# Mutating a minibinder against the RCK domain of AmhM

The target was the RCK C-terminal domain of the ammonium/H(+) antiporter subunit AmhM from Alkalihalophilus pseudofirmus.

Target sequence: IDRIKLIRKQVVVEWIDITKHSPIISKSIAQIEKMKPKGISIVGVFKNDEMMVDPEPTLVLEKGDTLMAVGKRDAIQKFEELCAC

Starting binder: HHFRFRFKAKVVNGKVVLSPKLQKQFIKILPKIGKFLKENADDLGIDKDNVTKEMIFDVFDMVLNKMSDGNPKIIDSIKKILENVPDEELKKYQ

Predicted starting complex, target first:
């Protein structure tokens, strides 16, 4: 039980918005997997008012899409900066 | 900014009904979480050779909570559907 509380303290799940200046616009999930910081798992994409759970590697991200990622807090922060910048 | 839970699912008598495709997609998140926990075990203070089903489902609950915006009926419905996932789907990460 203490180990599970420790996981909850160090692991975050966040929606990460893709802005118009993001370098991951027009990248597929497969390409983003190569670009993302270590310690992150992409578990979903919100696109066109639809939540895509476990998105296909060929899914291409566009401005206005939102990623859902699980990861360590510092890794998620770095990924947010990558996706939003 | 407040509509982050928007997957296509039928609600019948207050319970979420997931299509077979969506069920498979949710099931595939479980080994992803297992892999994440194993790869980051040292940083998380866990044994990489003992990533338990309980640990995986605890993180999965965090994912469901975020996807559902904390709606307990949606969370409970999905968890009940996935409680019957064979341990074989999870074994490679335990």
């Amino acid at each position: 039980i203490d180990r599970i509380k420790l996981i909850r303290k160090q692991v975050v799940v966040e929606w990460i918005d893709i802005t118009k200046h993001s370098p991951i616009i027009s990248k597929s999930i497969a390409q983003i997997e190569k670009m993302k910081p270590k310690g992150i798992s992409i578990v979903g994409v919100f696109k066109n008012d639809e939540m895509m759970v476990d998105p296909e590697p060929t899914l291409v991200l566009e401005k206005g899409d939102t990623l859902m990622a699980v990861g360590k807090r510092d890794a998620i922060q770095k990924f947010e900066e990558l996706c939003a910048c | 900014h407040h509509f982050r839970f928007r997957f296509k699912a039928k609600v019948v008598n207050g319970k979420v009904v997931l299509s077979p495709k969506l069920q498979k997609q949710f099931i595939k998140i479980l080994p992803k979480i297992g892999k994440f926990l194993k790869e980051n075990a040292d940083d998380l203070g866990i044994d990489k050779d003992n990533v338990t089903k309980e640990m995986i489902f605890d993180v999965f609950d965090m994912v469901l909570n975020k996807m559902s915006d904390g709606n307990p009926k949606i969370i409970d419905s999905i968890k009940k559907i996935l409680e019957n996932v064979p341990d074989e789907e999870l074994k490679k990460y335990q």

Every structure and binding effect described here was computed rather than measured.

## The target's strands and adjoining loops

The first variant changed the binder's valine 63 to leucine, lysine 66 to glutamate and methionine 67 to valine, and was predicted to bind worse than the start. Lys66 had formed a salt bridge with target Glu14, which a like-charged glutamate could not keep. The short Val67 touched target Trp15 but lost methionine's reach to Met51, Val53 and Met68. Either loss could have mattered.

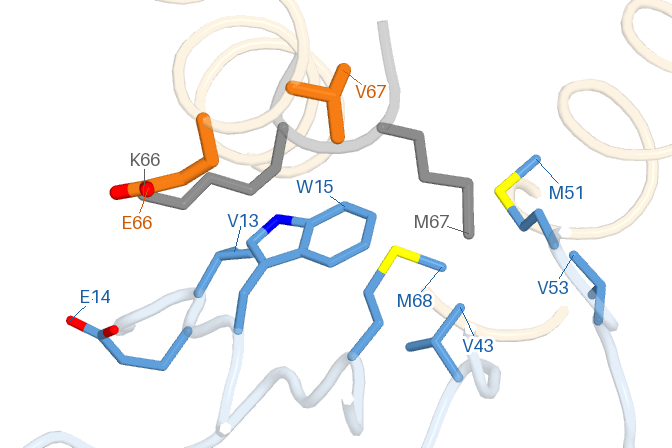
Lysine 66 to glutamate and methionine 67 to valine, old side chains gray and new orange, with target Glu14, Trp15 and Met68 in blue. In every panel, a dashed line is a polar contact in that particular model; a bond that most other predictions lack is treated as absent in the text.

Mutating asparagine 40 to tyrosine, aspartate 43 to tyrosine and glutamate 54 to valine left the prediction about level. A hydrogen bond and a salt bridge to target Lys72 disappeared, while the rings settled around target Gly39, perhaps compensating. Position 54 still touched target Ile4.

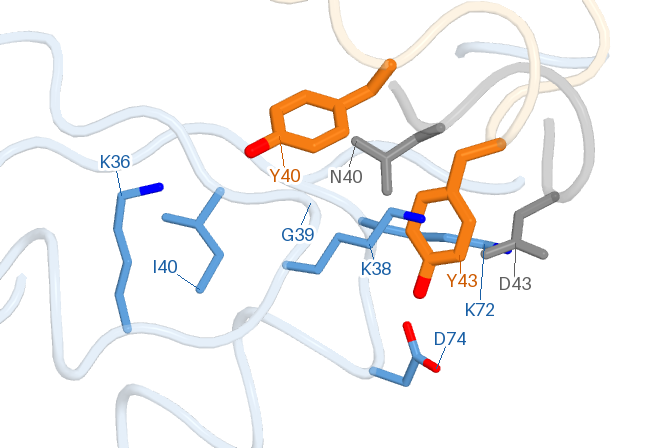
Asparagine 40 and aspartate 43 to tyrosine, near target Lys38, Gly39 and Lys72.

Arginine 4 to asparagine, arginine 6 to valine and glutamine 25 to methionine were together computed to be neutral. Both arginines had only grazed the target. Met25 traded a hydrogen bond to the backbone of target Val53 for added contact with Met51.

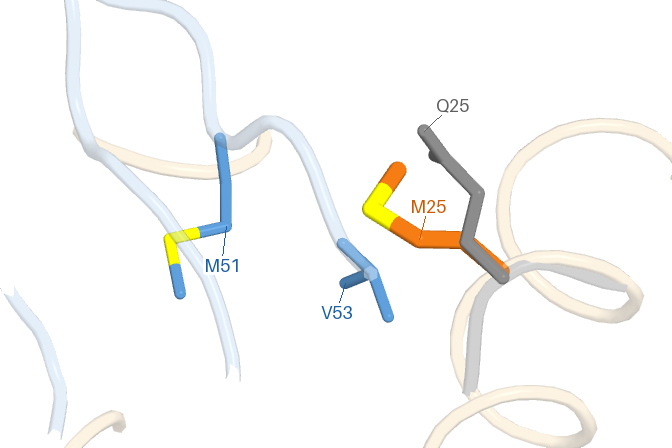
Glutamine 25 to methionine beside target Met51 and Val53, with the old binder overlaid on the new pose.

A variant with phenylalanine 26 to arginine, lysine 28 to leucine and isoleucine 46 to valine came out behind in the prediction. Arg26 gave up a nonpolar contact with target Val53, and the smaller Val46 held target Ile7 but no longer reached Arg3. Thinner packing at both sites was a plausible cause.

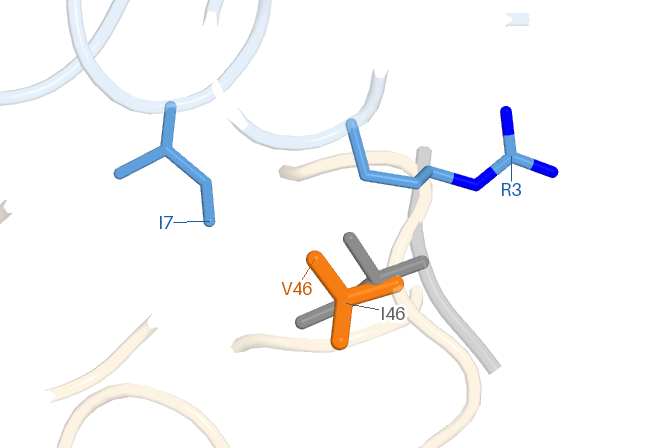
Isoleucine 46 to valine, with target Arg3 and Ile7.

## The N-terminal helix and the Trp15 patch

Changing leucine 44 to tyrosine, isoleucine 46 to tyrosine and methionine 62 to tryptophan was computed to be strongly unfavorable. The rings still met the target's helix and adjoining strand, though position 44 lost its backbone hydrogen bond to target Gln10. Crowding was possible, but the contacts did not explain so large a drop.

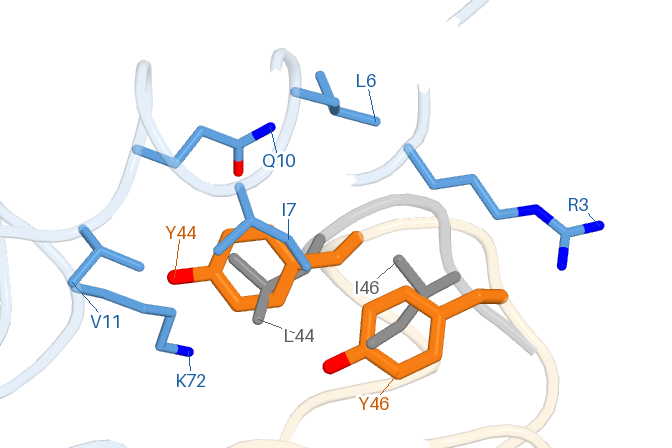
Leucine 44 and isoleucine 46 to tyrosine, against target Arg3, Ile7, Gln10 and Val11.

Predicted binding hardly moved with arginine 6 to asparagine, lysine 8 to tryptophan and leucine 37 to methionine. The basic residues had merely brushed the region around target Glu50, and their replacements found no lasting partner. Met37 sat more loosely on target Ile7. The start remained the running best.

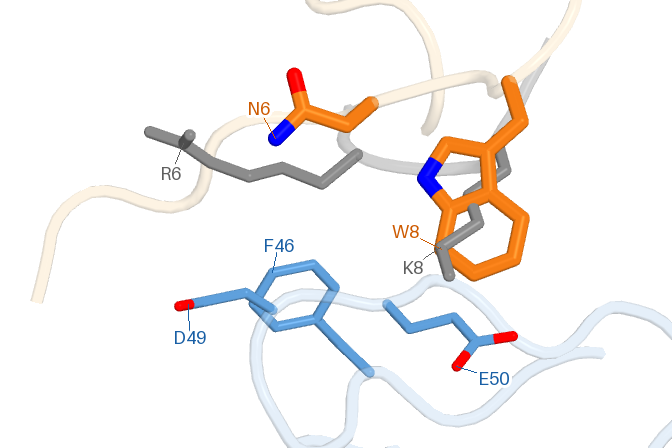
Arginine 6 to asparagine and lysine 8 to tryptophan, near target Asp49 and Glu50.

With methionine 55 to tyrosine, methionine 67 to leucine and glutamate 88 to serine, the binder was predicted to bind better. Tyr55 spread across the target's helix, adding Ile4 to Arg3 and Ile7. Leu67 kept target Met68 and exchanged Met51 and Val53 for the aromatic Trp15 and Phe46, while binder Arg4 gained a salt bridge to target Asp17. Position 88 made no stable contact, so improved nonpolar packing seemed the likelier cause, though no mutation was tested alone. All three were carried forward as the running best.

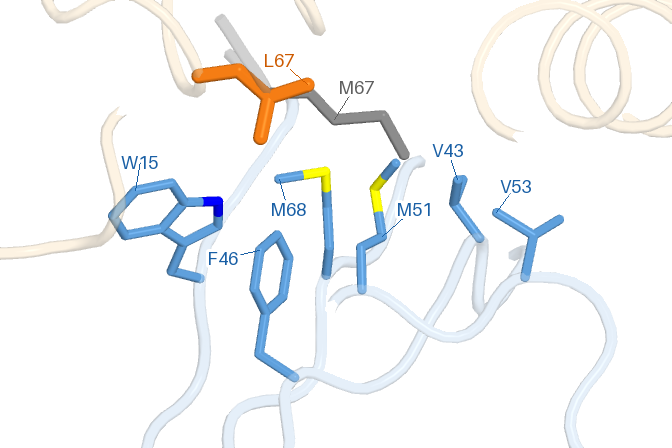
Methionine 67 to leucine among target Trp15, Phe46, Met51 and Met68.

On that background, arginine 4 to lysine, phenylalanine 5 to leucine and asparagine 40 to leucine came out behind in the prediction. Lys4 kept the charge but lost arginine's contacts with target Trp15, Asp17 and Thr66, and Leu5 lost the ring that had rested on target Phe46. New packing by Leu40 against target Ile7 and Lys72 apparently did not compensate.

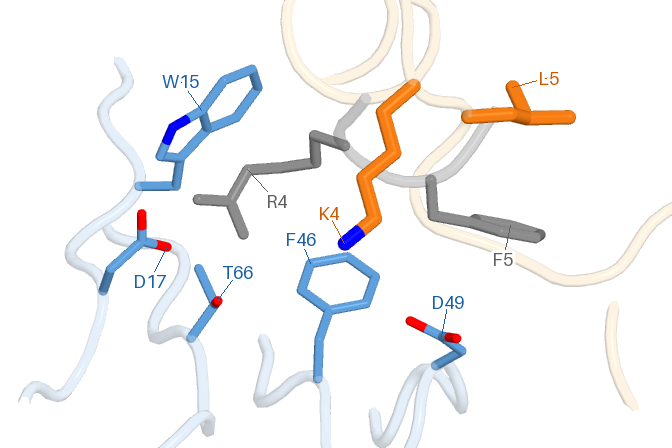
Arginine 4 to lysine and phenylalanine 5 to leucine, with target Trp15, Asp17 and Phe46.

Arginine 4 to asparagine, phenylalanine 26 to leucine and lysine 66 to methionine gave a variant predicted to bind about as well as the running best. Met66 lay along target Val13, Glu14 and Trp15 without the salt bridge, suggesting that lysine's long carbon chain mattered more than its charge. Arg4's contacts vanished here too, so their loss alone probably did not explain the preceding decline.

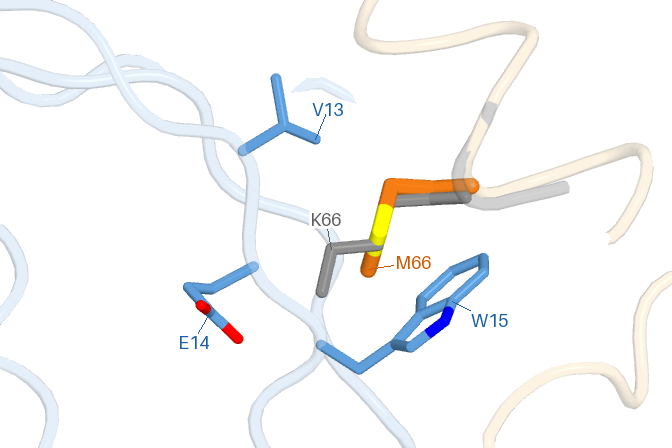
Lysine 66 to methionine, along target Val13, Glu14 and Trp15.

## The surface around Val11 and Ile7

The combination of isoleucine 29 to phenylalanine, phenylalanine 36 to glutamine and glycine 45 to tyrosine was predicted to bind far worse. Phe36 had covered target Val11, Gly39, Ser41, Val70 and Gly71, where glycines leave room for a flat ring. Polar Gln36 held only target Ser41. Tyr45 lost glycine's backbone hydrogen bond to target Arg3, possibly by reshaping the binder's loop. These losses may have outweighed the broader packing of Phe29.

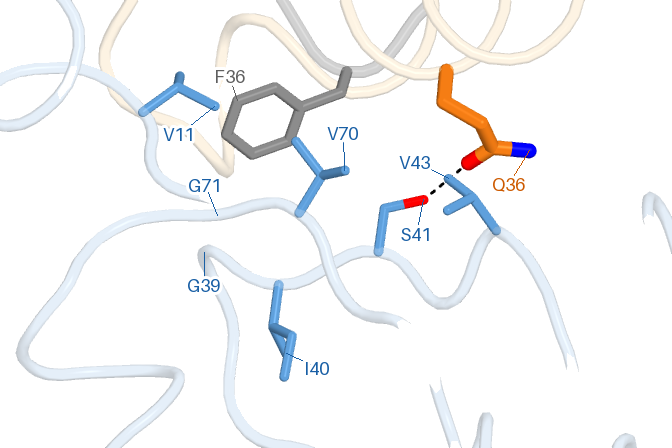
Phenylalanine 36 to glutamine, with target Val11, Gly39, Ser41 and Val70.

Asparagine 40 to leucine, isoleucine 46 to tyrosine and aspartate 61 to proline came out far behind in the prediction. Tyr46 still touched target Arg3 and Ile7, but binder Leu44 lost target Val11 and binder Tyr55 lost target Ile4. Proline lacks the backbone hydrogen that a helix uses for bonding, so it may have distorted the binder's second helix.

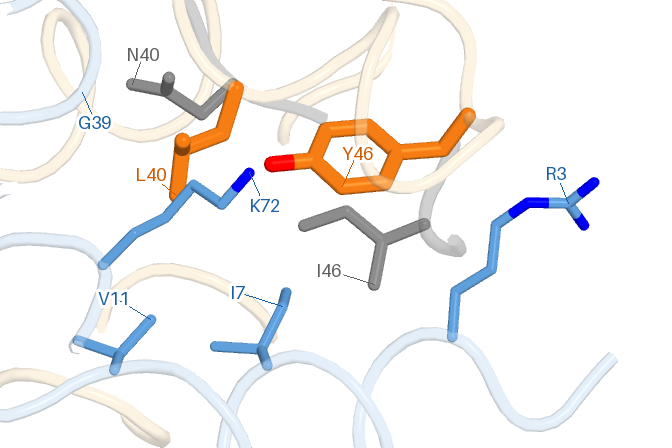
Isoleucine 46 to tyrosine and asparagine 40 to leucine, near target Arg3, Ile7 and Lys72.

Together, isoleucine 46 to glutamate, tyrosine 55 to valine and valine 63 to threonine were computed to be highly unfavorable. Glu46 gained a salt bridge with target Arg3 but left Ile7, and Val55 scarcely reached the target's helix. A new charge pair seemed a poor substitute for covering that nonpolar face.

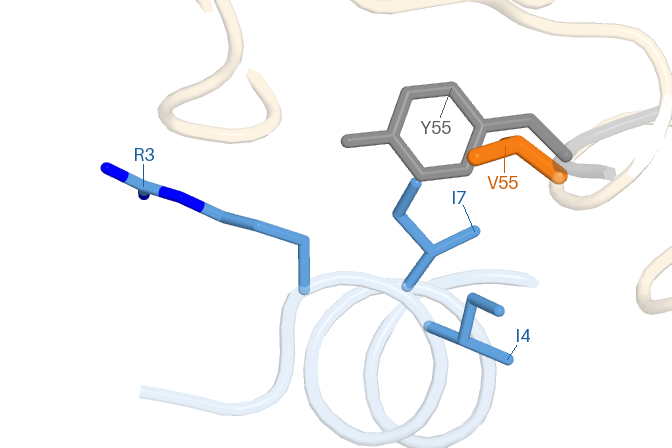
Tyrosine 55 to valine, facing target Arg3, Ile4 and Ile7.

The variant carrying lysine 28 to isoleucine, aspartate 58 to valine and aspartate 87 to leucine came out ahead in the prediction and became the running best. Val58 still met target Ile4 and Arg8, without the salt bridge to the latter. Ile28 stayed on target Val53, and Leu87 had no lasting target contact. Nonpolar side chains may have suited target Ile4 and Val53 better, but other contacts shifted too, including a new one between binder Phe5 and target Met51.

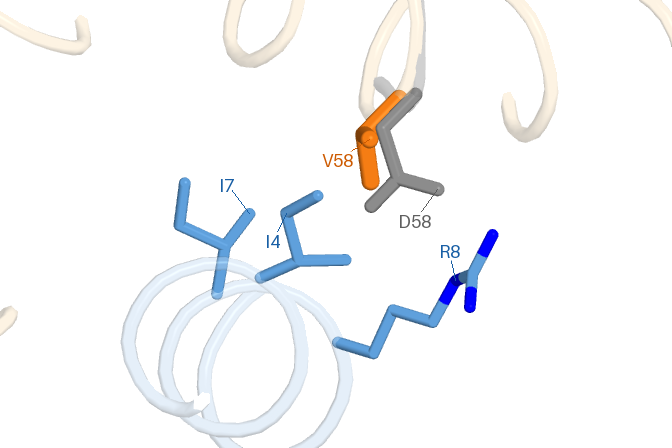
Aspartate 58 to valine, beside target Ile4, Ile7 and Arg8.

## The sheet around Val13, Met51 and Met68

Next, lysine 21 to glutamine, glutamine 25 to glutamate and valine 63 to phenylalanine were computed to make little difference. Phe63 extended beyond target Val13 to Trp15 and Met68. That gain may have been offset by losing a salt bridge to target Glu50 at position 21 and a hydrogen bond to the backbone of target Met51 at position 25.

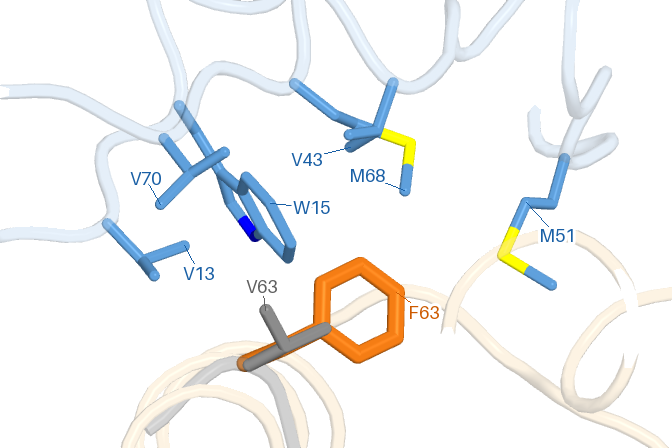
Valine 63 to phenylalanine, with target Val13, Trp15 and Met68.

With phenylalanine 26 to glutamate, isoleucine 46 to tyrosine and methionine 62 to leucine, the binder was predicted to bind much worse. Leu62 kept target Val11 but lost Arg8, Glu26 lost a faint touch on target Met51, and Tyr46 kept isoleucine's partners. These modest changes did not account for the drop, although every variant containing Tyr46 fell far behind.

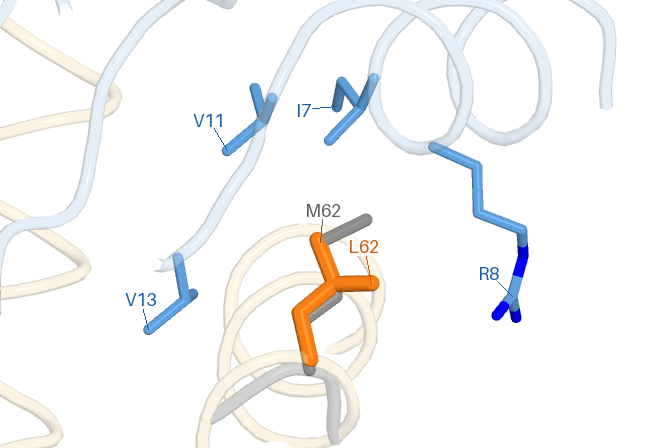
Methionine 62 to leucine, near target Arg8, Val11 and Val13.

Glutamine 25 to phenylalanine, phenylalanine 26 to histidine and leucine 67 to asparagine came out far behind in the prediction. Leu67 had nestled among target Trp15, Phe46, Met51 and Met68, whereas Asn67 retained only Trp15. A polar amide probably suited that greasy patch poorly. Phe25 also gave up the hydrogen bond to the backbone of target Met51.

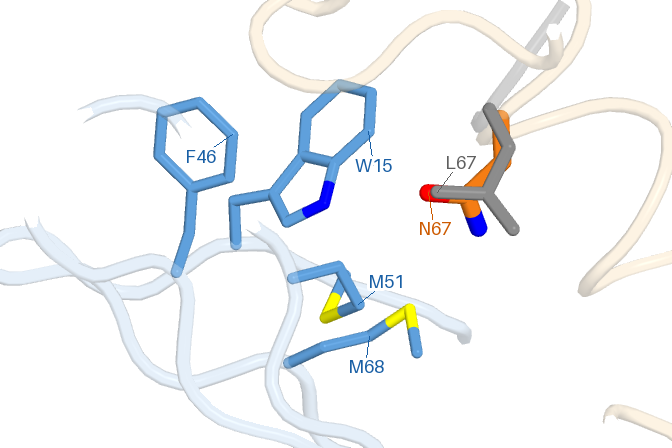
Leucine 67 to asparagine, among target Trp15, Phe46, Met51 and Met68.

## The interface as a whole

The overall best design carried Ile28, Tyr55, Val58, Leu67, Leu87 and Ser88. It was predicted to bind far better than the start, with a confidently modelled interface.

Final binder: HHFRFRFKAKVVNGKVVLSPKLQKQFIIILPKIGKFLKENADDLGIDKDNVTKEYIFVVFDMVLNKLSDGNPKIIDSIKKILENVPLSELKKYQ

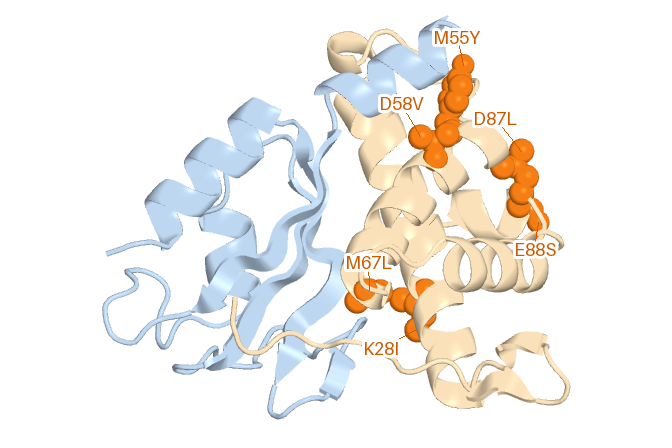
The final complex, with the target pale blue, the binder pale orange and side chains that differ from the start as orange spheres.

Because mutations always came in groups, the preferences of single positions remained inferences. The predictions favored broad nonpolar coverage: Tyr55, Val58 and Ile46 over the target's helix around Ile4 and Ile7, the ring of Phe36 by target Val11 and Gly39, and Leu67 in the target's Trp15 and Met68 patch. Position 66 accepted a long lysine or methionine, position 63 had room for a ring, and several salt bridges appeared dispensable.

The predictions disfavored variants with tyrosine, glutamate or valine at binder position 46, polar amides at 36 or 67, short side chains at 55 or 67, or a negative charge at 66. They also argued against replacing the loop's Gly45 with a bulky residue or putting proline into the binder's second helix.